# Substitutions in a nanobody against a BON domain-containing protein

The target is a BON domain-containing protein from Planctomycetia.

Target sequence: MDYSRVLEDTQGVTPGTVERVEAHVQRRLGGQVNDLRVVVRGEGLVLQGRTRTYHAKQLAQHAVMEITELPILANEIQV

Starting nanobody, numbered sequentially along the chain: QVQLVESGGGLVQPGGRLRLSCAASGFTYSKYYMQWYRQSPGTERELVAAIFSSVDYTDYGDSVKGRFTISRDNAKTTVYLEMNSLKPEDTATYYCSAEVNLKQYWGRGTQVTVSS

Predicted complex (target, then binder):
Amino acid sequence: MDYSRVLEDTQGVTPGTVERVEAHVQRRLGGQVNDLRVVVRGEGLVLQGRTRTYHAKQLAQHAVMEITELPILANEIQV
Amino acid sequence: QVQLVESGGGLVQPGGRLRLSCAASGFTYSKYYMQWYRQSPGTERELVAAIFSSVDYTDYGDSVKGRFTISRDNAKTTVYLEMNSLKPEDTATYYCSAEVNLKQYWGRGTQVTVSS
Repeated sequence: MDYSRVLEDTQGVTPGTVERVEAHVQRRLGGQVNDLRVVVRGEGLVLQGRTRTYHAKQLAQHAVMEITELPILANEIQV
Repeated sequence: QVQLVESGGGLVQPGGRLRLSCAASGFTYSKYYMQWYRQSPGTERELVAAIFSSVDYTDYGDSVKGRFTISRDNAKTTVYLEMNSLKPEDTATYYCSAEVNLKQYWGRGTQVTVSS
């Protein structure tokens, strides 16, 4: 079976790391955010998705900030 | 320089208990995701347990749920793995991992052997 670390070696960011952040936002907000994506840009993050209210958009950003100190460069979640 | 040092491994009989520790040093961050992985020869490394430093959330591999407990001491930048009801299939090298700001760090591992 696949033993090689080279196949899992992501230079500084692993594929699962972004998915873990997205999962945390979904746990905090449930169905208040749809099609959530967290995109890495340089050394910061861009949030994408859809919400019904500006309040939910801001809660999504707060949820990301609970688990990372990376700057959020843009919150592109559509209301 | 971030370093992760595992301790607490050893030889134990089936049904026994061990407590692993992972101490982080060189760590200037307050928000991180600590994980325990394990690997036996000829197998893929598998997630055992994980915990956030900054929110109340833990996760466990299916094979250890109910038997293992992860906990943290943020003042010491240390996480623990309490392993109960140990079985021969728990025999592996256990690795501590930390994810912070989308970067991942690994310890050197500690051996756990469960045998009669």

All structures and outcomes described here are computed predictions, and none comes from an experiment.

## CDR1 and CDR2 against the target's helices

The first design changes F to W at position 52, in CDR2, and is a better predicted binder. F52 rests against the target's R20 and I67, and W52 keeps the same partners. The larger ring may cover them more fully, though the contacts alone do not explain the gain. This becomes the working design, on which the next substitutions are made and judged.

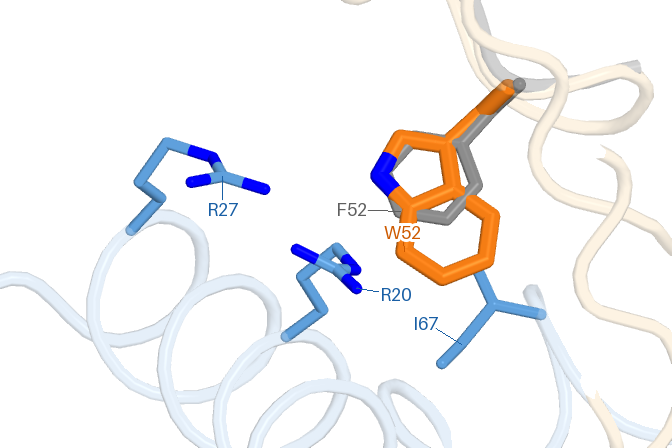
F to W at position 52 near target R20, R27 and I67, with the old side chain in gray, the new one in orange and target residues in blue. Throughout, dashed lines are the polar contacts of just the one model drawn; the discussion ignores those that don't recur across predictions.

The next design combines Y to K at position 29 with S to Y at position 54. Predicted binding is greatly reduced. In the working design, Y29 lies against the target's E69, and S54 hydrogen-bonds to the backbone of target E66. The new complex cannot be modelled reliably. A bulky tyrosine may not fit where serine sits, but either substitution could be responsible, and neither is kept.

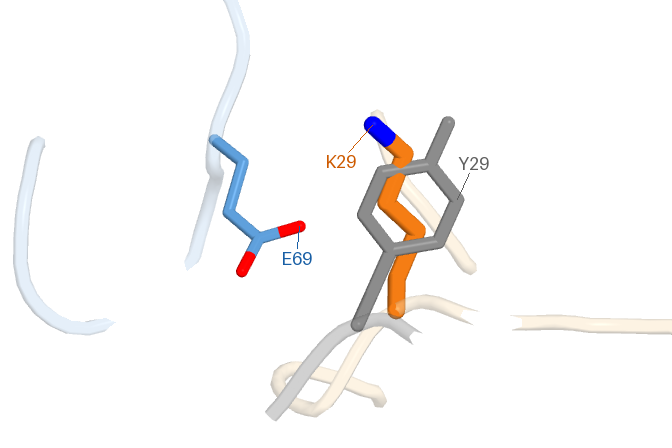
Y to K at position 29, beside target E69.

Changing Y to D at position 33 and S to T at position 54 gives a much poorer predicted binder, with no dependable placement on the target. An aspartate might seem a natural partner for target R20, but it replaces a ring that lies against that arginine. Threonine keeps a hydroxyl while adding a methyl group that could crowd the target's E66 backbone. These effects cannot be separated, and both substitutions are dropped.

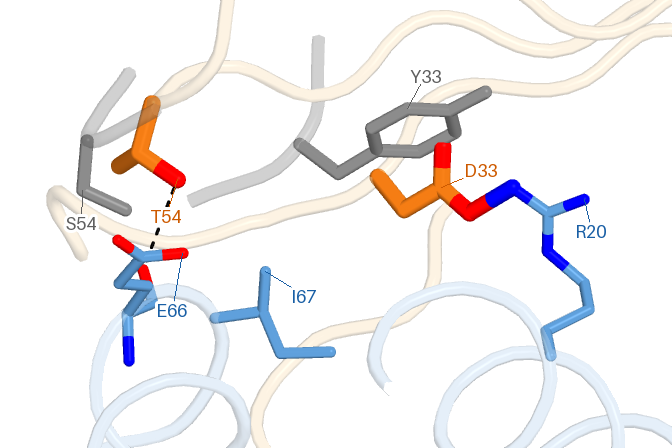
Y to D at position 33 and S to T at position 54, with target R20, E66 and I67.

## Around the target's R20 and R27

Y to F at position 57, in CDR2, together with E to D at position 99, in CDR3, is predicted to improve binding greatly. F57 lies against target R27 as the tyrosine does, so that contact needs no hydroxyl. D99 keeps the salt bridge to target R20 and the contact with T17, but this shorter side chain no longer packs along R20.

The surroundings adjust too. The binder's Q35 now meets R20, W52 trades R20 for target H24, and L102 gains a hydrogen bond between its backbone and that of target T14. The binder's N101 loses its bond to the backbone of target E69. A shorter acid may let CDR3 settle closer, although neither substitution is tested alone. Both join W52 in the working design.

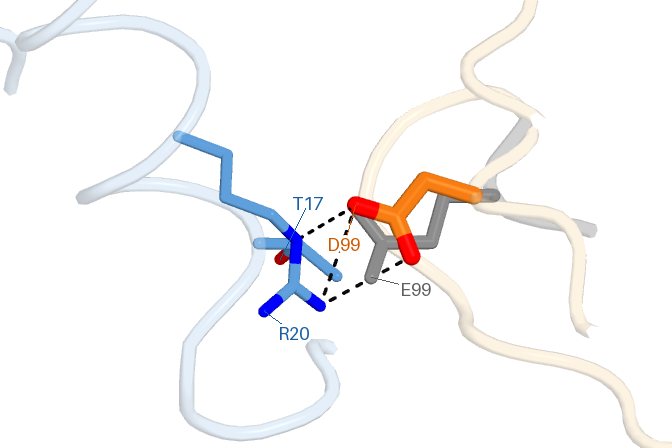
E to D at position 99, with target T17 and R20.

F to Y at position 57 with D to P at position 99 is predicted to be highly damaging, and leaves the binding arrangement uncertain. Tyrosine has already been seen to fit against target R27, so proline is the likelier cause. It cannot form the salt bridge with target R20, and it restricts the CDR3 backbone. The working design keeps F57 and D99.

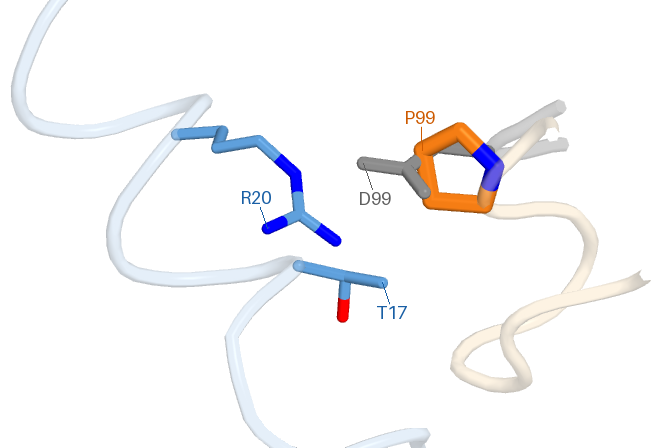
D to P at position 99, laid onto the working design's pose near target T17 and R20.

Another design pairs S to W at position 30 with D to L at position 99, and predicted binding is sharply reduced. S30 hydrogen-bonds to target E69, while D99 pairs with the charge of target R20. Both small polar side chains give way to larger hydrophobic ones. No trustworthy structure emerges to show which matters more, and the pair is discarded.

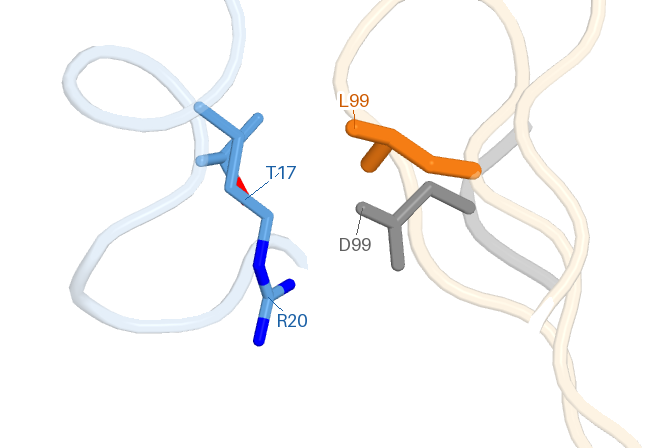
D to L at position 99, beside target T17 and R20.

On its own, D to Y at position 99 makes a far poorer predicted binder. Its contacts cannot be assigned with confidence, but here the loss belongs to a single position. A large neutral ring presumably cannot replace a compact acid that touches target T17 and pairs with R20. D99 stays.

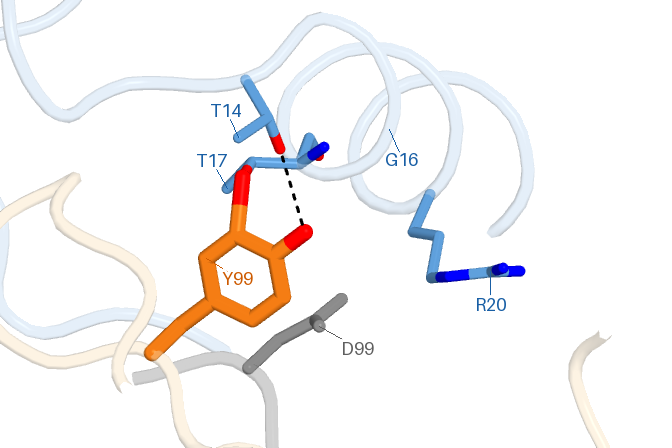
D to Y at position 99, among target T14, G16, T17 and R20.

With Y to L at position 33, in CDR1, predicted binding is essentially unchanged. Leucine rests against target R20 as tyrosine does, although the binder's Q35 loses its contact with that arginine. This suggests that a nonpolar surface is enough here, without a ring or hydroxyl. As there is no clear gain, the working design retains Y33.

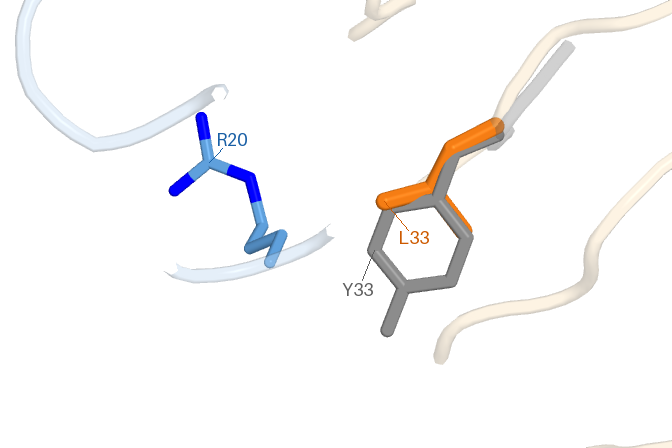
Y to L at position 33, against target R20.

## CDR3, CDR2 and the target's nonpolar surfaces

N to D at position 101 and L to P at position 102 are together predicted to impair binding severely. In the working design, N101 touches target L70. L102 nestles among target V13, T17, V18 and L70, and its backbone hydrogen-bonds to T14 and T17.

The new design has no reliable bound structure. Proline lacks both leucine's reach and a backbone NH, while aspartate brings negative charge near target E69. Either could be costly, and neither is carried forward.

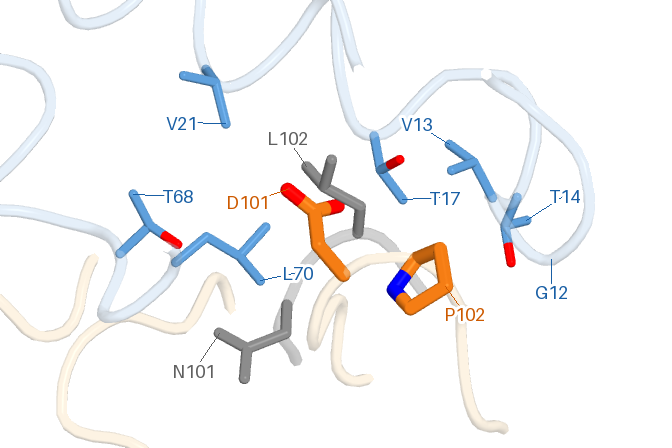
N to D at position 101 and L to P at position 102, laid onto the working design's pose near target V13, T14, T17, T68 and L70.

Combining V to I at position 55 with D to Y at position 99 greatly reduces predicted binding and leaves the nanobody's placement unresolved. V55 sits against target H24, E66 and I67. Since Y99 alone causes a large loss, this design says little about whether isoleucine fits there. It is set aside.

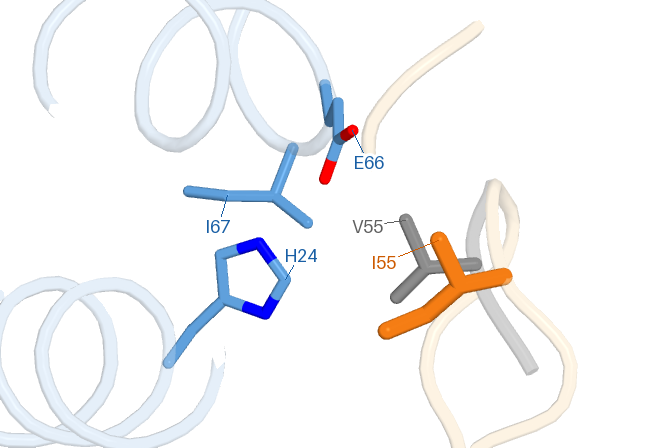
V to I at position 55, laid onto the working design's pose beside target H24, E66 and I67.

D to S at position 99 is predicted to be very damaging, and yields no convincing model of the complex. Serine is small and polar, so excess bulk cannot account for every loss at this position. The more consistent inference is that target R20 needs a negatively charged partner here. The aspartate remains.

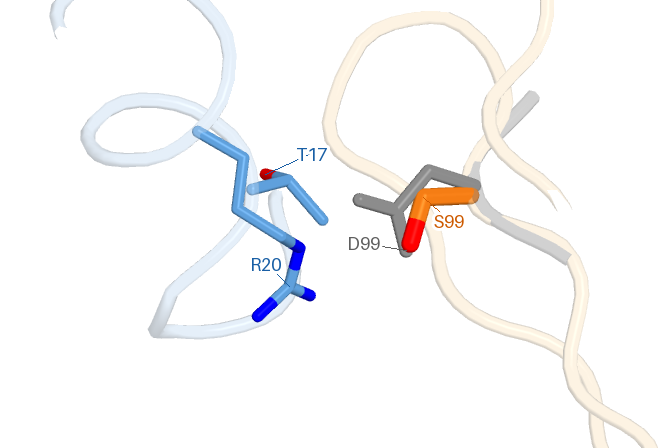
D to S at position 99, laid onto the working design's pose with target T17 and R20.

Changing L to G at position 102 produces a much poorer predicted binder. Glycine preserves the backbone hydrogen bonds to target T14 and T17 but loses all of leucine's packing against V13, T17, V18 and L70. Among other adjustments, the binder's D99 gains a hydrogen bond to T17 and Q104 loses its bond to T14. The nonpolar side chain appears to be an anchor that backbone bonds cannot replace, and glycine may also loosen the loop. L102 is retained.

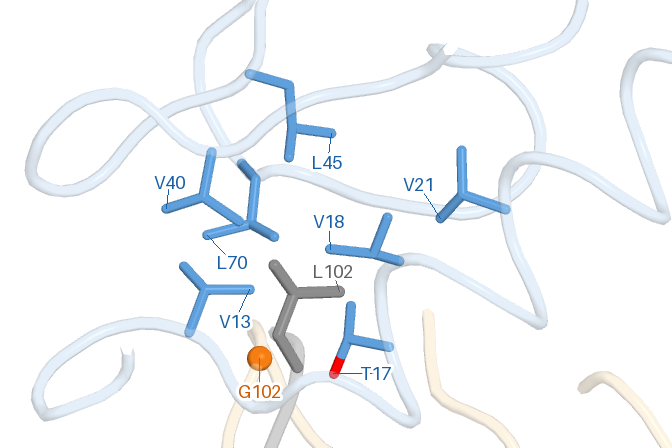
L to G at position 102, among target V13, T17, V18, V21, V40, L45 and L70.

When W to S at position 52 accompanies S to T at position 54, predicted binding is strongly reduced and the interface cannot be placed with certainty. W52 spans target H24 and I67, which serine is probably too small to do. Threonine might also disturb the bond from position 54 to the target's E66 backbone, so the loss cannot be assigned to the missing ring alone. Neither substitution is adopted.

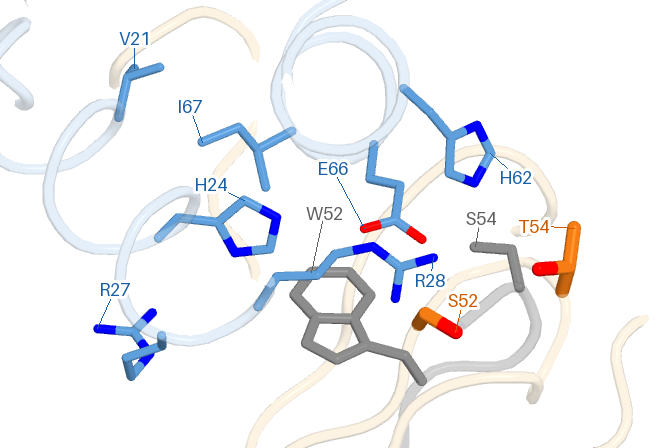
W to S at position 52 and S to T at position 54, near target residues including H24, E66 and I67.

## The surface from the target's T17 to R20

D to L at position 99, this time alone, is predicted to impair binding greatly. Leucine touches target T17 and R20, but the salt bridge is gone, as are the contacts of the binder's Q35 with R20 and W52 with target H24.

New interactions do not make up the difference: the binder's Y37 hydrogen-bonds to R20, F57 reaches H24, and D59 forms a salt bridge with target R27. Filling the space at position 99 seems insufficient without the charge, and the working design stands.

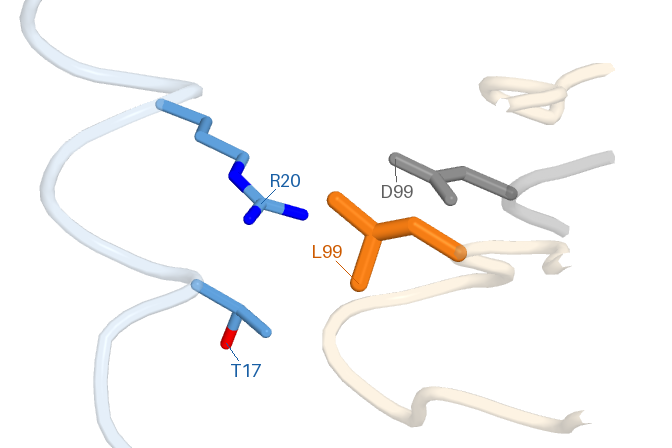
D to L at position 99, with target T17 and R20.

A design carrying Y to F at position 33 and L to N at position 102 is a far poorer predicted binder, with no well-defined binding mode. Position 33 accepts leucine against target R20, so phenylalanine is probably a mild change. Suspicion falls on asparagine, which would put a polar amide among target V13, V18 and L70. Both are left behind.

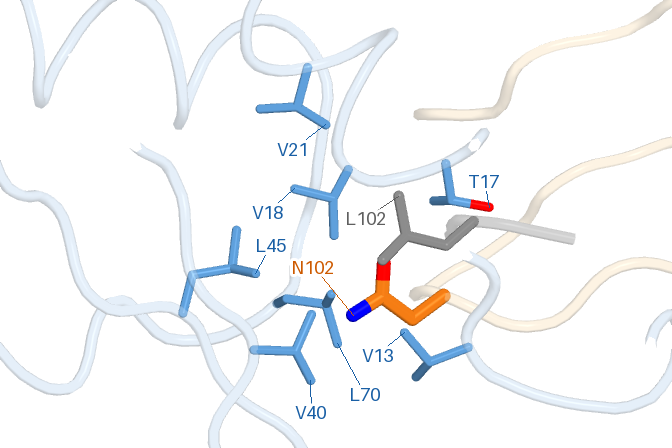
L to N at position 102, surrounded by target V13, T17, V18, V21, V40, L45 and L70.

With Q to D at position 35, predicted binding is greatly reduced. Glutamine simply rests against target R20, whereas aspartate forms a salt bridge with it, and the nanobody shifts on the target. The binder's W52 moves from target H24 to R20, and Q104 loses its bond to target T14. Meanwhile, Y37 gains a hydrogen bond to R20 and N101 to the backbone of target E69.

R20 already pairs with the binder's D99, so another acid may pull the interface out of a better arrangement. A new salt bridge has to be weighed against whatever moves to allow it. Q35 stays.

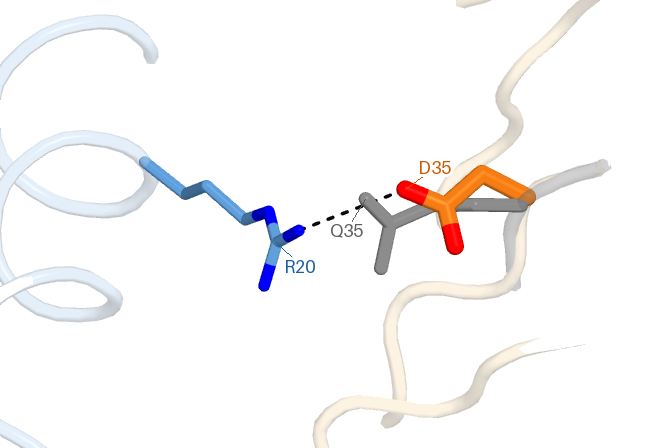
Q to D at position 35 beside target R20, with the working design laid onto the new pose.

## The target's loop around E69

Y to S at position 29 with S to D at position 30 is predicted to be tolerated, with little change either way. S29 replaces the ring's packing against target E69 with a hydrogen bond. D30 gives up serine's hydrogen bonding to E69 and places a like charge nearby. The effects may offset each other, or this part of CDR1 may contribute little. The working design keeps Y29 and S30.

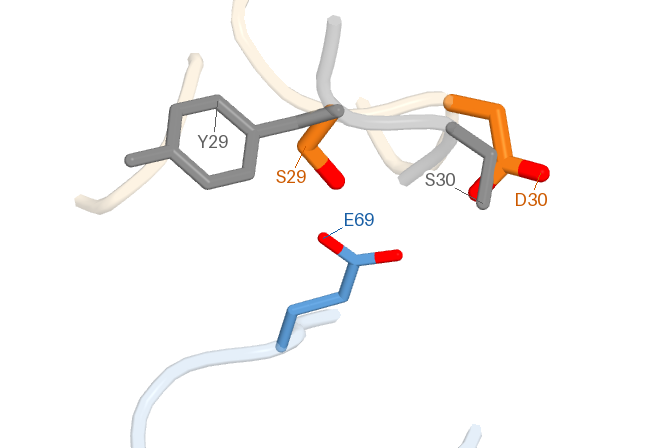
Y to S at position 29 and S to D at position 30, beside target E69.

D to E at position 99 with N to D at position 101 gives a much poorer predicted binder. E99 keeps the salt bridge and again packs along target R20. D101 still touches target L70 and gains hydrogen bonds to T68 and the E69 backbone, but its charge sits close to that of E69.

The nanobody shifts, undoing the contacts that arrived with F57 and D99: Q35 leaves R20, W52 returns from target H24 to R20, and L102 loses its backbone bond to target T14. This fits a preference for the shorter acid at position 99, though repulsion at position 101 could also explain the loss. Neither substitution is kept.

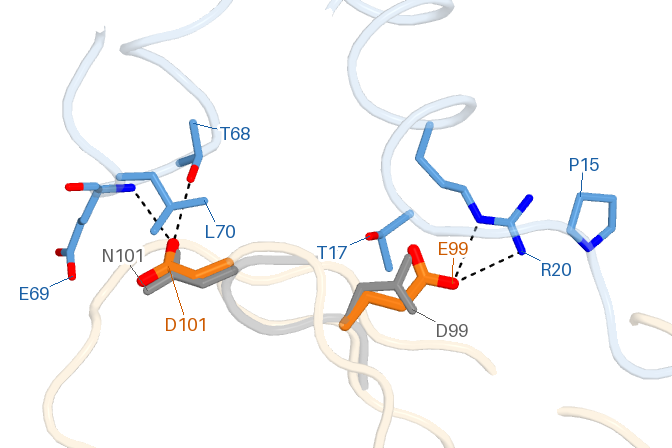
D to E at position 99 and N to D at position 101 near target T17, R20, T68, E69 and L70, with the working design laid onto the new pose.

## The whole interface

The best design overall carries F to W at position 52, Y to F at position 57 and E to D at position 99. It is a far better predicted binder than the starting nanobody, and its interface is modelled with confidence.

Its sequence: QVQLVESGGGLVQPGGRLRLSCAASGFTYSKYYMQWYRQSPGTERELVAAIWSSVDFTDYGDSVKGRFTISRDNAKTTVYLEMNSLKPEDTATYYCSADVNLKQYWGRGTQVTVSS

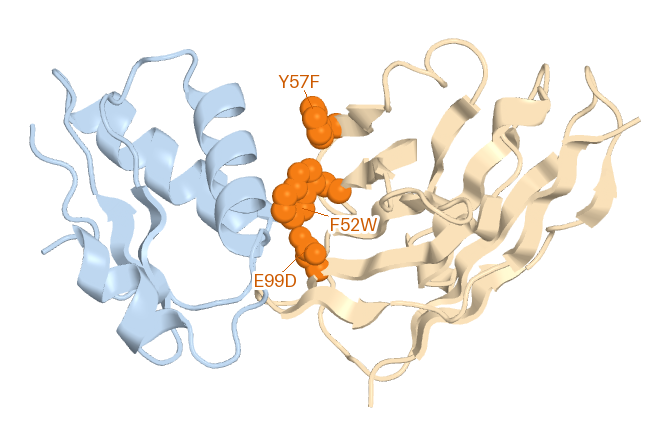
The final complex, with the target in pale blue, the binder in pale orange and the substituted side chains W52, F57 and D99 as orange spheres.

The predictions most clearly favor two features of CDR3: an acid at position 99, probably best as aspartate, to pair with target R20, and a nonpolar side chain such as leucine at position 102 to fill the patch around target V13, V18 and L70. In CDR2, they prefer tryptophan to phenylalanine at position 52, beside target H24 and I67. The best design also has F57 against target R27 and S54 at the E66 backbone, though neither position is varied alone. CDR1 offers some freedom, accepting leucine at position 33 and the combination of S29 and D30.

The predictions argue against a neutral residue at position 99, removing the side chain at position 102, and adding an acid at position 35. Proline or asparagine at position 102, aspartate at position 101 and larger residues at position 54 also deserve caution, although that evidence comes only from paired substitutions.